Scientist: How does a helical binder grip a sheet where exposed nonpolar side chains lie among hydroxyls, amides and charges? That is the problem facing this 90-residue minibinder against large ribosomal subunit protein uL18.

The target is: MGTKESTQRRAQRVRRQIRKVAGERPRLSVHRTSKNIYVQVIDDAKGHTIAAASTLEKDLKGSLKTGADTAAAAAIGKLIAERATKAGVKEVVFDRGPYIYHGRVKALAEAAREGGLSF

The starting binder is: QSLEDELEEYIHKLFMAMFPVNSPDGDKETIEEFLKVMAEFEEVVKKTKNADELLADLKELAELVKKDVKAAGKKYQKTMRKLMIFYENQ

In silico complex, binder last:
Amino acid sequence: MGTKESTQRRAQRVRRQIRKVAGERPRLSVHRTSKNIYVQVIDDAKGHTIAAASTLEKDLKGSLKTGADTAAAAAIGKLIAERATKAGVKEVVFDRGPYIYHGRVKALAEAAREGGLSF
Amino acid sequence: QSLEDELEEYIHKLFMAMFPVNSPDGDKETIEEFLKVMAEFEEVVKKTKNADELLADLKELAELVKKDVKAAGKKYQKTMRKLMIFYENQ
């Protein structure tokens, strides 16, 4: 079980790496709760959110059994990729935040790649 | 409906309302809708424990949205991270 210091150190390391790269490309940012997933594509230089999606959206919620499993993560990954590519974005930096690249986060990332995002 | 469910419903509403404000095409109507959602969310947050810091952040964000949308967008991203942690600790 990680300590607060360990978690903070990991998050800081990820953010430092992203800042180095994301100055050139938008950032695909993931947030999750125990029940739902929220995802954005952010242009940090301009302070704009280019695309956003949530498992609580009406059109998506009706087709999901839960917002908290890998199927929901794949659905949101496909949706954010569709919205981002429609807005003209192809290449992003994946910002997994404090989450390990596994389970829901991995499913989201794989679906986003299949949906047309490069990272 | 539990307080946790109500909190998450408003987290989603705020998330979706902020996107059009923080886009190049944001206008007065999108700002007004965001502020309406924000006021409702603040009332829910007041019912929770240890809310003072989050409430201060939300009030600052609401003021920034009226004055400087770019600064508000940056504040929103930082506030969203704190909000997710706050929610998980409820």

Colleague: It lays helices 1 and 4 against that sheet. All structures and outcomes here are computed rather than measured, with each effect drawn from comparing predicted interfaces. Each mutant is made from, and judged against, the best design so far, which we call the reference.

Scientist: What verdict do the predictions give P24->Y for binding?

Colleague: Unfavourable; predicted binding goes down. This loop proline only grazes target H48, and tyrosine finds no lasting partner. Binder N22 also loses its hydrogen bond to the target G47 backbone, so proline's rigidity may help position that stretch.

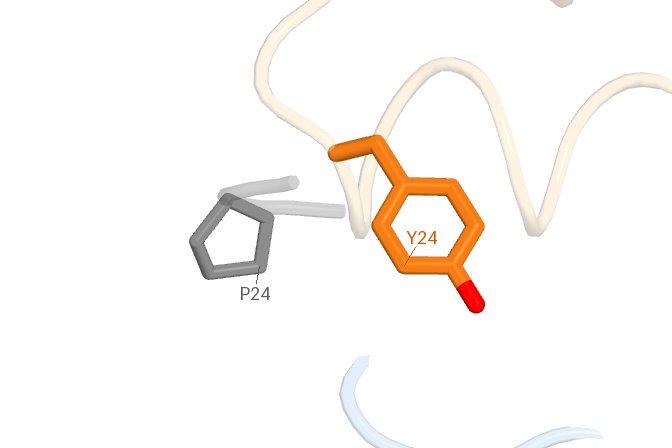
P24->Y with the old binder laid onto the new pose, the old side chain gray and the new orange; target residues, blue in other close-ups, are too distant to draw. The close-ups each come from a single predicted structure, whose polar contacts are dashed; some don't hold up in repeat predictions, and the text doesn't count them.

Scientist: True or false: with M80->S/Y87->S, the binder is predicted to bind less well than the reference.

Colleague: True, modelled binding is weaker. On helix 4, position 80 skims target H31 either way, but S87 loses tyrosine's packing against target T33. Serine is probably too short, though either mutation could contribute.

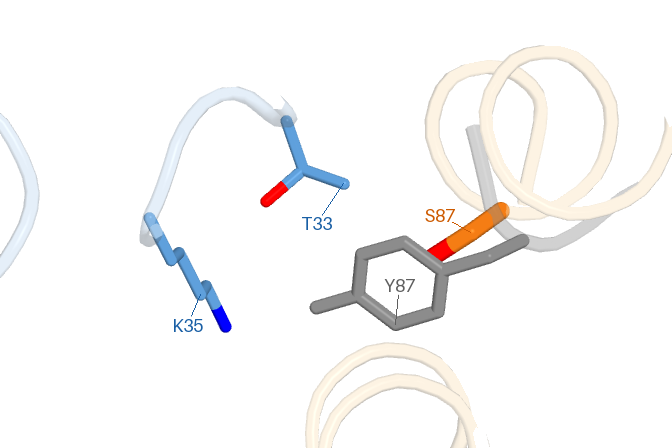
Y87->S with target T33 and K35.

Scientist: What's M16->R/Y87->S likely to do to binding?

Colleague: It is predicted to diminish it. Position 16, on helix 1, stops resting against target E57, and position 87 again leaves target T33. Arginine forms no steady pair with E57 despite their opposite charges. Binder R81 gains a salt bridge to target D95, apparently too little compensation.

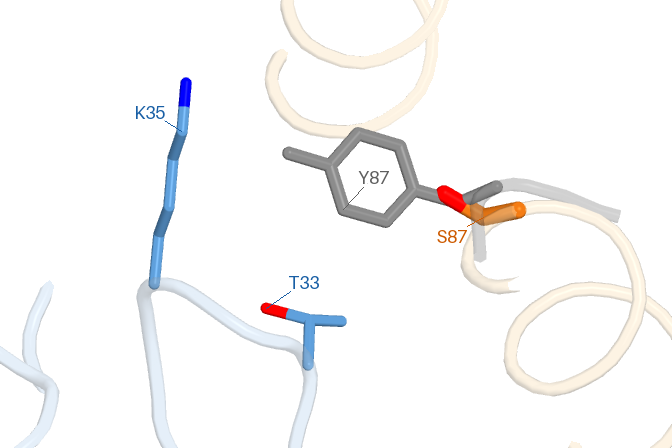
Y87->S from this pair, with target T33 and K35.

Scientist: Is the binder predicted to bind better with Q77->E?

Colleague: No, about the same, so Q77 stays. This helix 4 glutamine hydrogen-bonds to target Q40 and T49 and touches I42. Glutamate instead forms a salt bridge with target R27 and a hydrogen bond with S29, but repulsion from nearby target D44 and D95 may offset them.

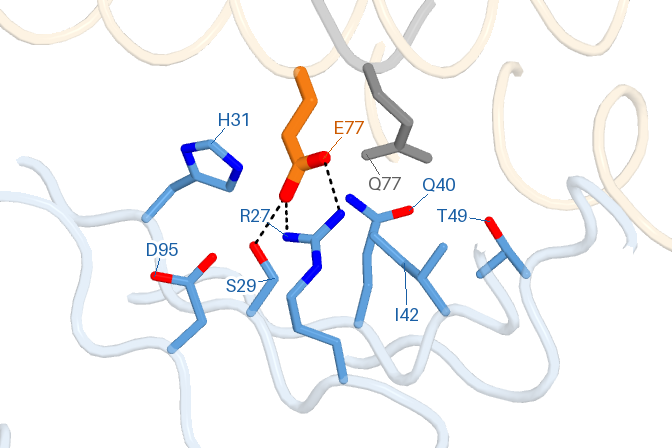
Q77->E with target R27, S29, Q40, I42, T49 and D95.

Scientist: Does the E8->S/E88->T mutant show enhanced predicted affinity?

Colleague: No, greatly diminished. E8, on helix 1, hydrogen-bonds to target T33, N36 and Y38, while E88, on helix 4, bonds to the target S34 backbone. Short, neutral replacements may not sustain those bonds, but the mutant cannot be placed reliably enough to tell.

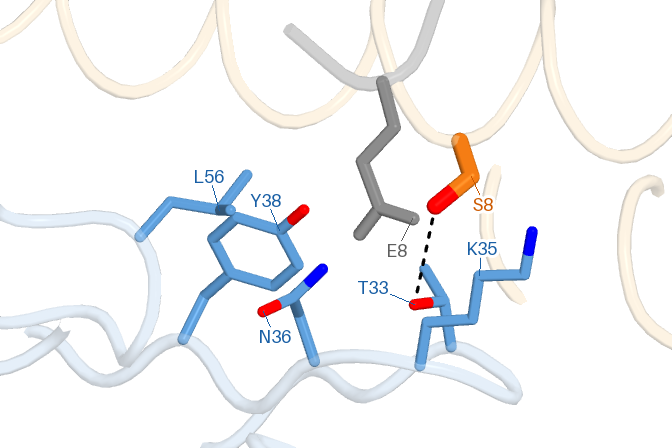
E8->S with target T33, N36, Y38 and L56.

Scientist: What verdict would you give E8->D?

Colleague: Unfavourable; computed binding falls. Aspartate keeps the charge and the bonds to target T33 and Y38, but loses target N36 and L56. It is one methylene shorter, which suggests that reach matters here.

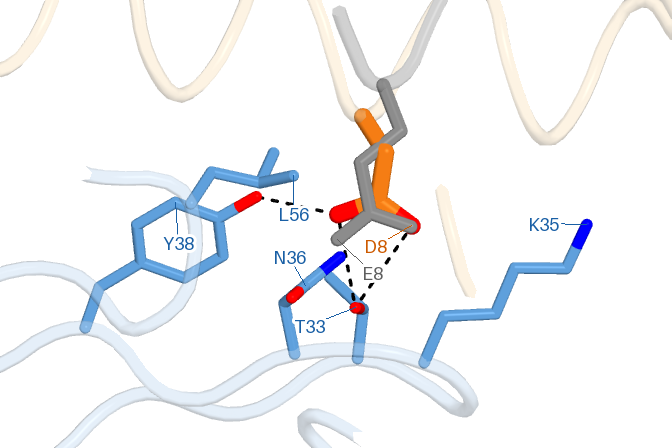
E8->D with target T33, N36, Y38 and L56.

Scientist: True or false: with Q77->T, predicted binding falls short of the reference.

Colleague: True, it is expected to bind less well. Threonine loses the hydrogen bonds to target Q40 and T49 and only brushes R27 and I42. Its hydroxyl probably cannot reach as far as glutamine's amide.

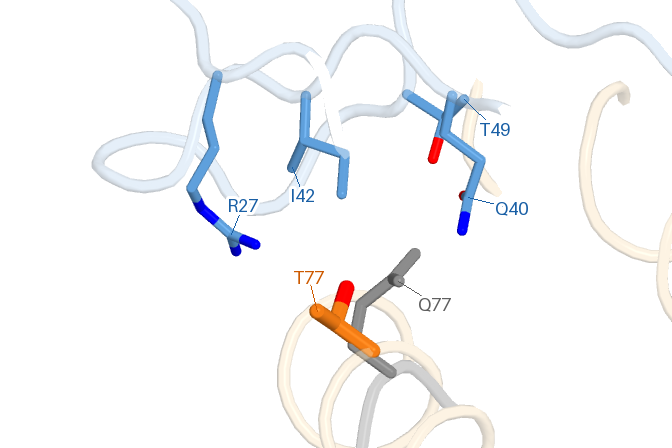
Q77->T with target R27, Q40, I42 and T49.

Scientist: What's D5->L/N22->I likely to do?

Colleague: Sharply diminish predicted binding, leaving no trustworthy arrangement. On helix 1, D5 forms a salt bridge with target K35, and N22 hydrogen-bonds to target G47 and T49. Hydrocarbon side chains can do neither job, though their separate costs are unknown.

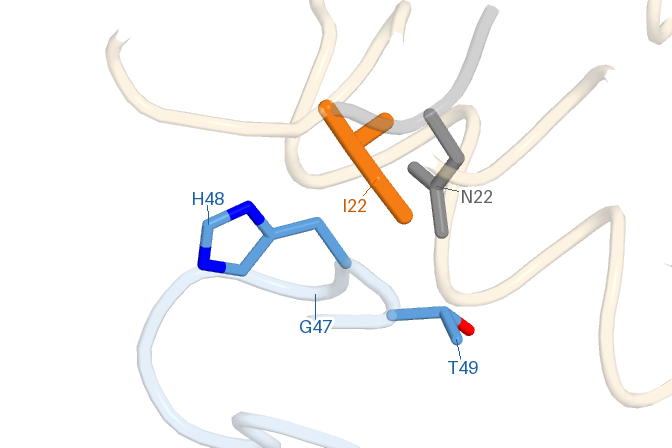
N22->I with target G47, H48 and T49.

Scientist: Is binding expected to be better with N22->A?

Colleague: No, about the same, and N22 stays. Alanine gives up the side-chain contacts with target G47, H48 and T49 but keeps the backbone-to-backbone hydrogen bond with T49. The amide looks dispensable, so its loss alone is unlikely to explain the previous mutant.

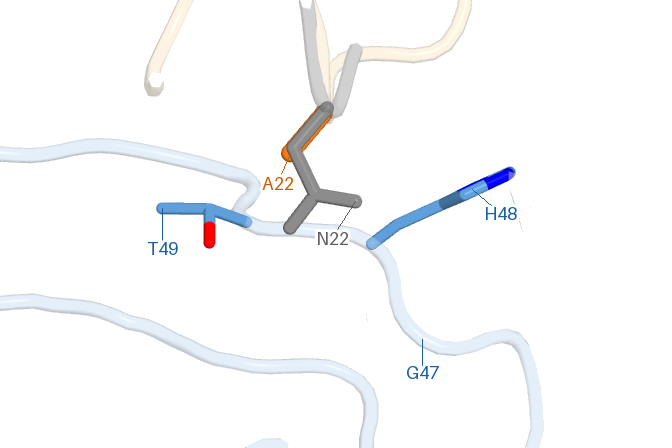
N22->A with target G47, H48 and T49.

Scientist: Does E8->D/K70->N show enhanced modelled affinity?

Colleague: No, diminished. D8 keeps its bond to target N36 this time, yet still loses packing against N36, Y38 and L56. On helix 4, position 70 trades contact with target K46 for a hydrogen bond to H48, which does not rescue the shorter acid.

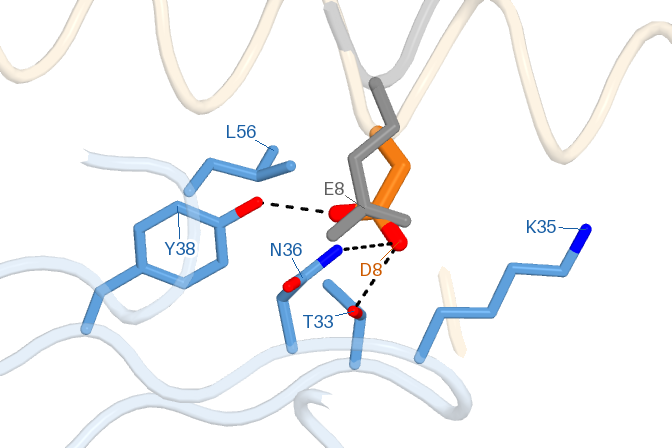
E8->D from this pair, with target T33, N36, Y38 and L56.

Scientist: What's your verdict on M84->V?

Colleague: Favourable; predicted binding goes up, and this becomes the reference. The helix 4 methionine lies against target H31 and Y38. Valine meets target T33 instead, while binder M80 settles against Y38. The compact branched side chain may give its neighbour room to pack.

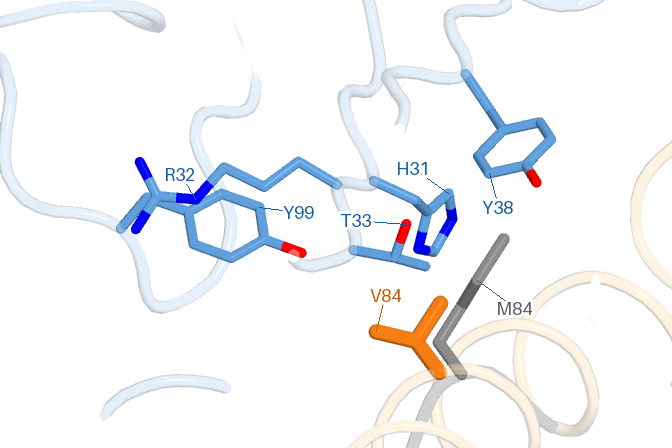
M84->V with target H31, R32, T33 and Y38.

Scientist: True or false: with S23->L, the binder is no longer expected to bind as well as this reference.

Colleague: True, predicted binding is far weaker, with no dependable placement. This loop serine only skirts target H48 and T49, so its contacts don't explain the drop. Leucine's bulk might disturb the loop.

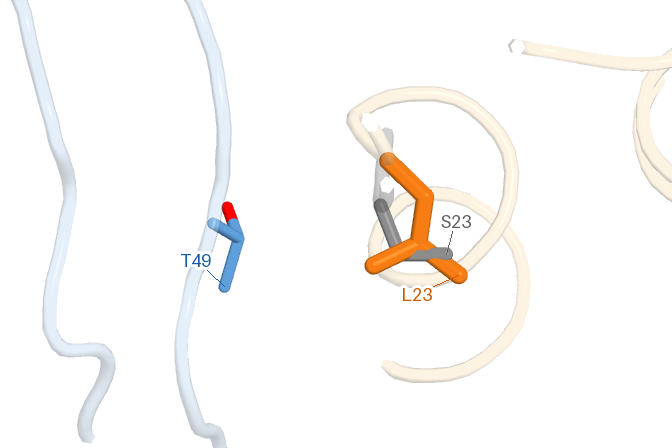
S23->L with target T49.

Scientist: What's the likely effect of Q77->Y/E88->M?

Colleague: A large loss of predicted binding, and an uncertain complex. Q77 bonds to target Q40, and E88 to the target S34 backbone. Tyrosine may crowd the first site and methionine lacks the carboxylate used at the second, but neither can be singled out.

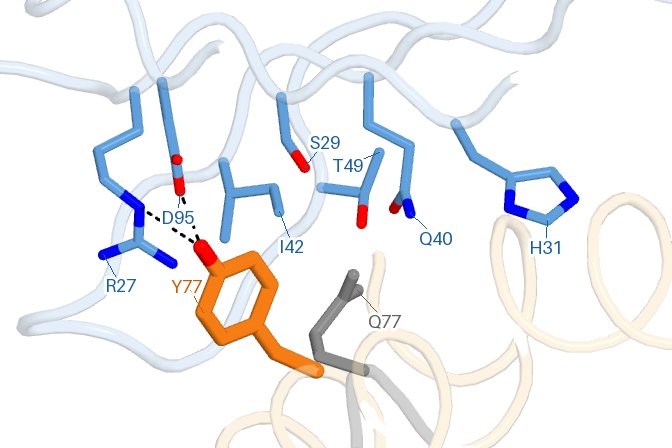
Q77->Y with target R27, H31, Q40 and I42.

Scientist: Does the modelled binder bind better with E8->Q/F15->A?

Colleague: No, far worse in the prediction, with no reliable docking position. Glutamine removes the charge facing target T33, N36 and Y38. Alanine removes the helix 1 ring that covers target Y38, Q40, A52, A53 and S54. Either loss could matter.

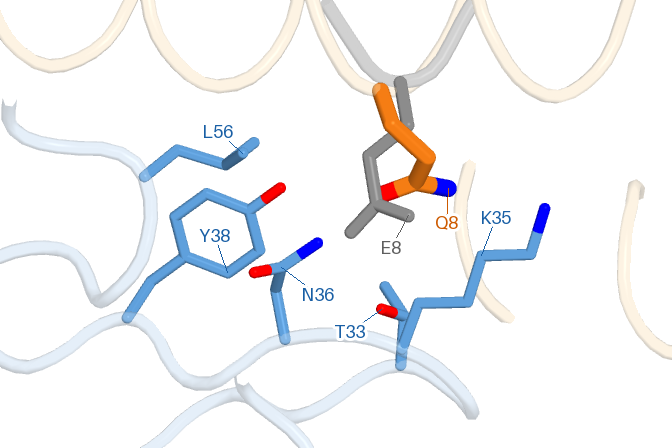
E8->Q laid onto the earlier design's pose, with target T33, N36 and Y38.

Scientist: Does I11->F/M16->K show enhanced computed affinity?

Colleague: No, much diminished. On helix 1, F11 touches target Y38 as isoleucine does, while K16 loses methionine's contact with target E57. Binder E8 and M80 stop packing against target Y38, and V84 leaves target T33. The larger ring may displace its neighbours, though lysine could share the blame.

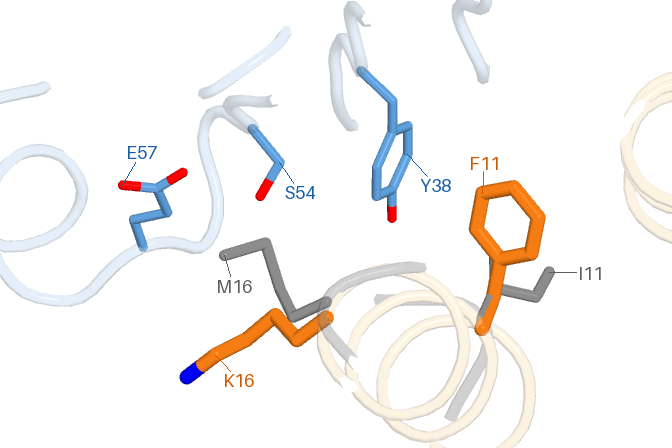
I11->F/M16->K with target Y38, S54 and E57.

Scientist: What verdict would you give Q77->E with V84 in place?

Colleague: Unfavourable; predicted binding drops. Glutamate leaves target Q40 and I42 and again engages R27 and S29, close to target D44 and D95. These contacts don't explain why the same trade is neutral with M84 and costly with V84.

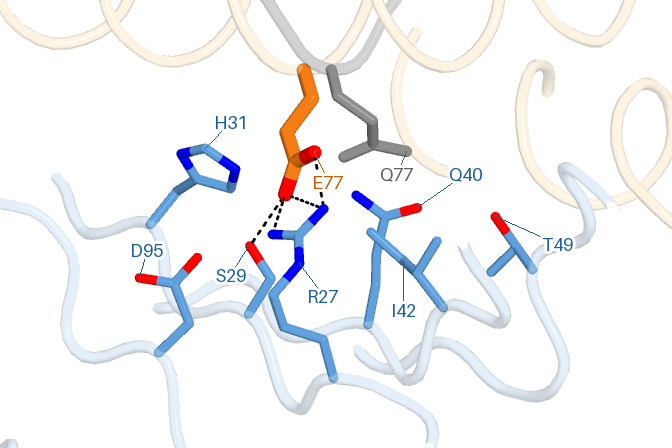
Q77->E with target R27, S29, Q40, I42 and D95.

Scientist: True or false: with F19->A/E88->D, predicted binding is weaker than the reference's.

Colleague: False; it is predicted to bind far better, and both mutations are kept. On helix 1, F19 lies across target T49, I50, A51 and A52, whereas alanine hardly reaches that strand. D88 keeps glutamate's contacts with target T33 and the S34 backbone, adding packing and a hydrogen bond to S34 itself. Binder F15 also gains target V39, and V84 gains target R32. The shorter acid may fit more closely, or removing the ring may let the helices settle; neither mutation is seen alone.

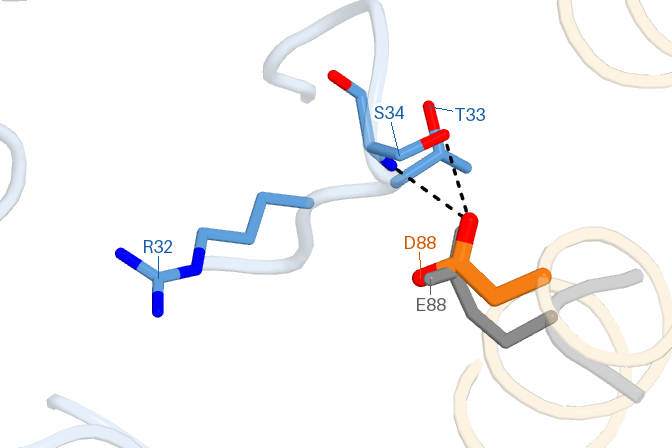
E88->D with target R32, T33 and S34.

Scientist: Which design is best overall?

Colleague: The one carrying F19->A/M84->V/E88->D, predicted to bind far better than the start, with a confidently modelled interface.

Its sequence is: QSLEDELEEYIHKLFMAMAPVNSPDGDKETIEEFLKVMAEFEEVVKKTKNADELLADLKELAELVKKDVKAAGKKYQKTMRKLVIFYDNQ

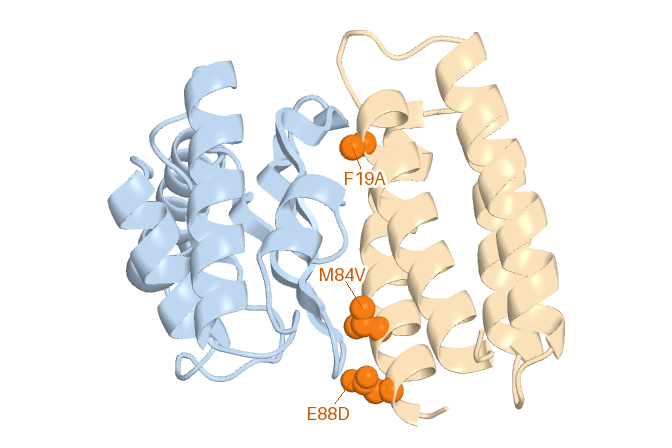
The whole final complex, target pale blue and binder pale orange, with side chains that differ from the start as orange spheres.

Scientist: So what does this target want from a binder?

Colleague: On helix 1, the predictions favour a long acid at position 8, reaching target T33, N36 and Y38. The best design also keeps I11 and aromatic F15 against target Y38, H12 and M16 against target E57, and D5 paired with target K35, though their individual worth is untested. Position 22 bonds to target T49 through its backbone and tolerates alanine.

On helix 4, they favour neutral glutamine at 77 for target Q40 and compact valine at 84 for target T33, with M80 and Y87 packing nearby. Aspartate at 88, facing target S34, is favoured together with alanine at 19.

They disfavour shortening E8, putting threonine at 77 or, alongside V84, glutamate there, and placing bulky residues at loop positions 23 and 24. Pairs that put a positive charge at 16 or serine at 87 also lose predicted binding.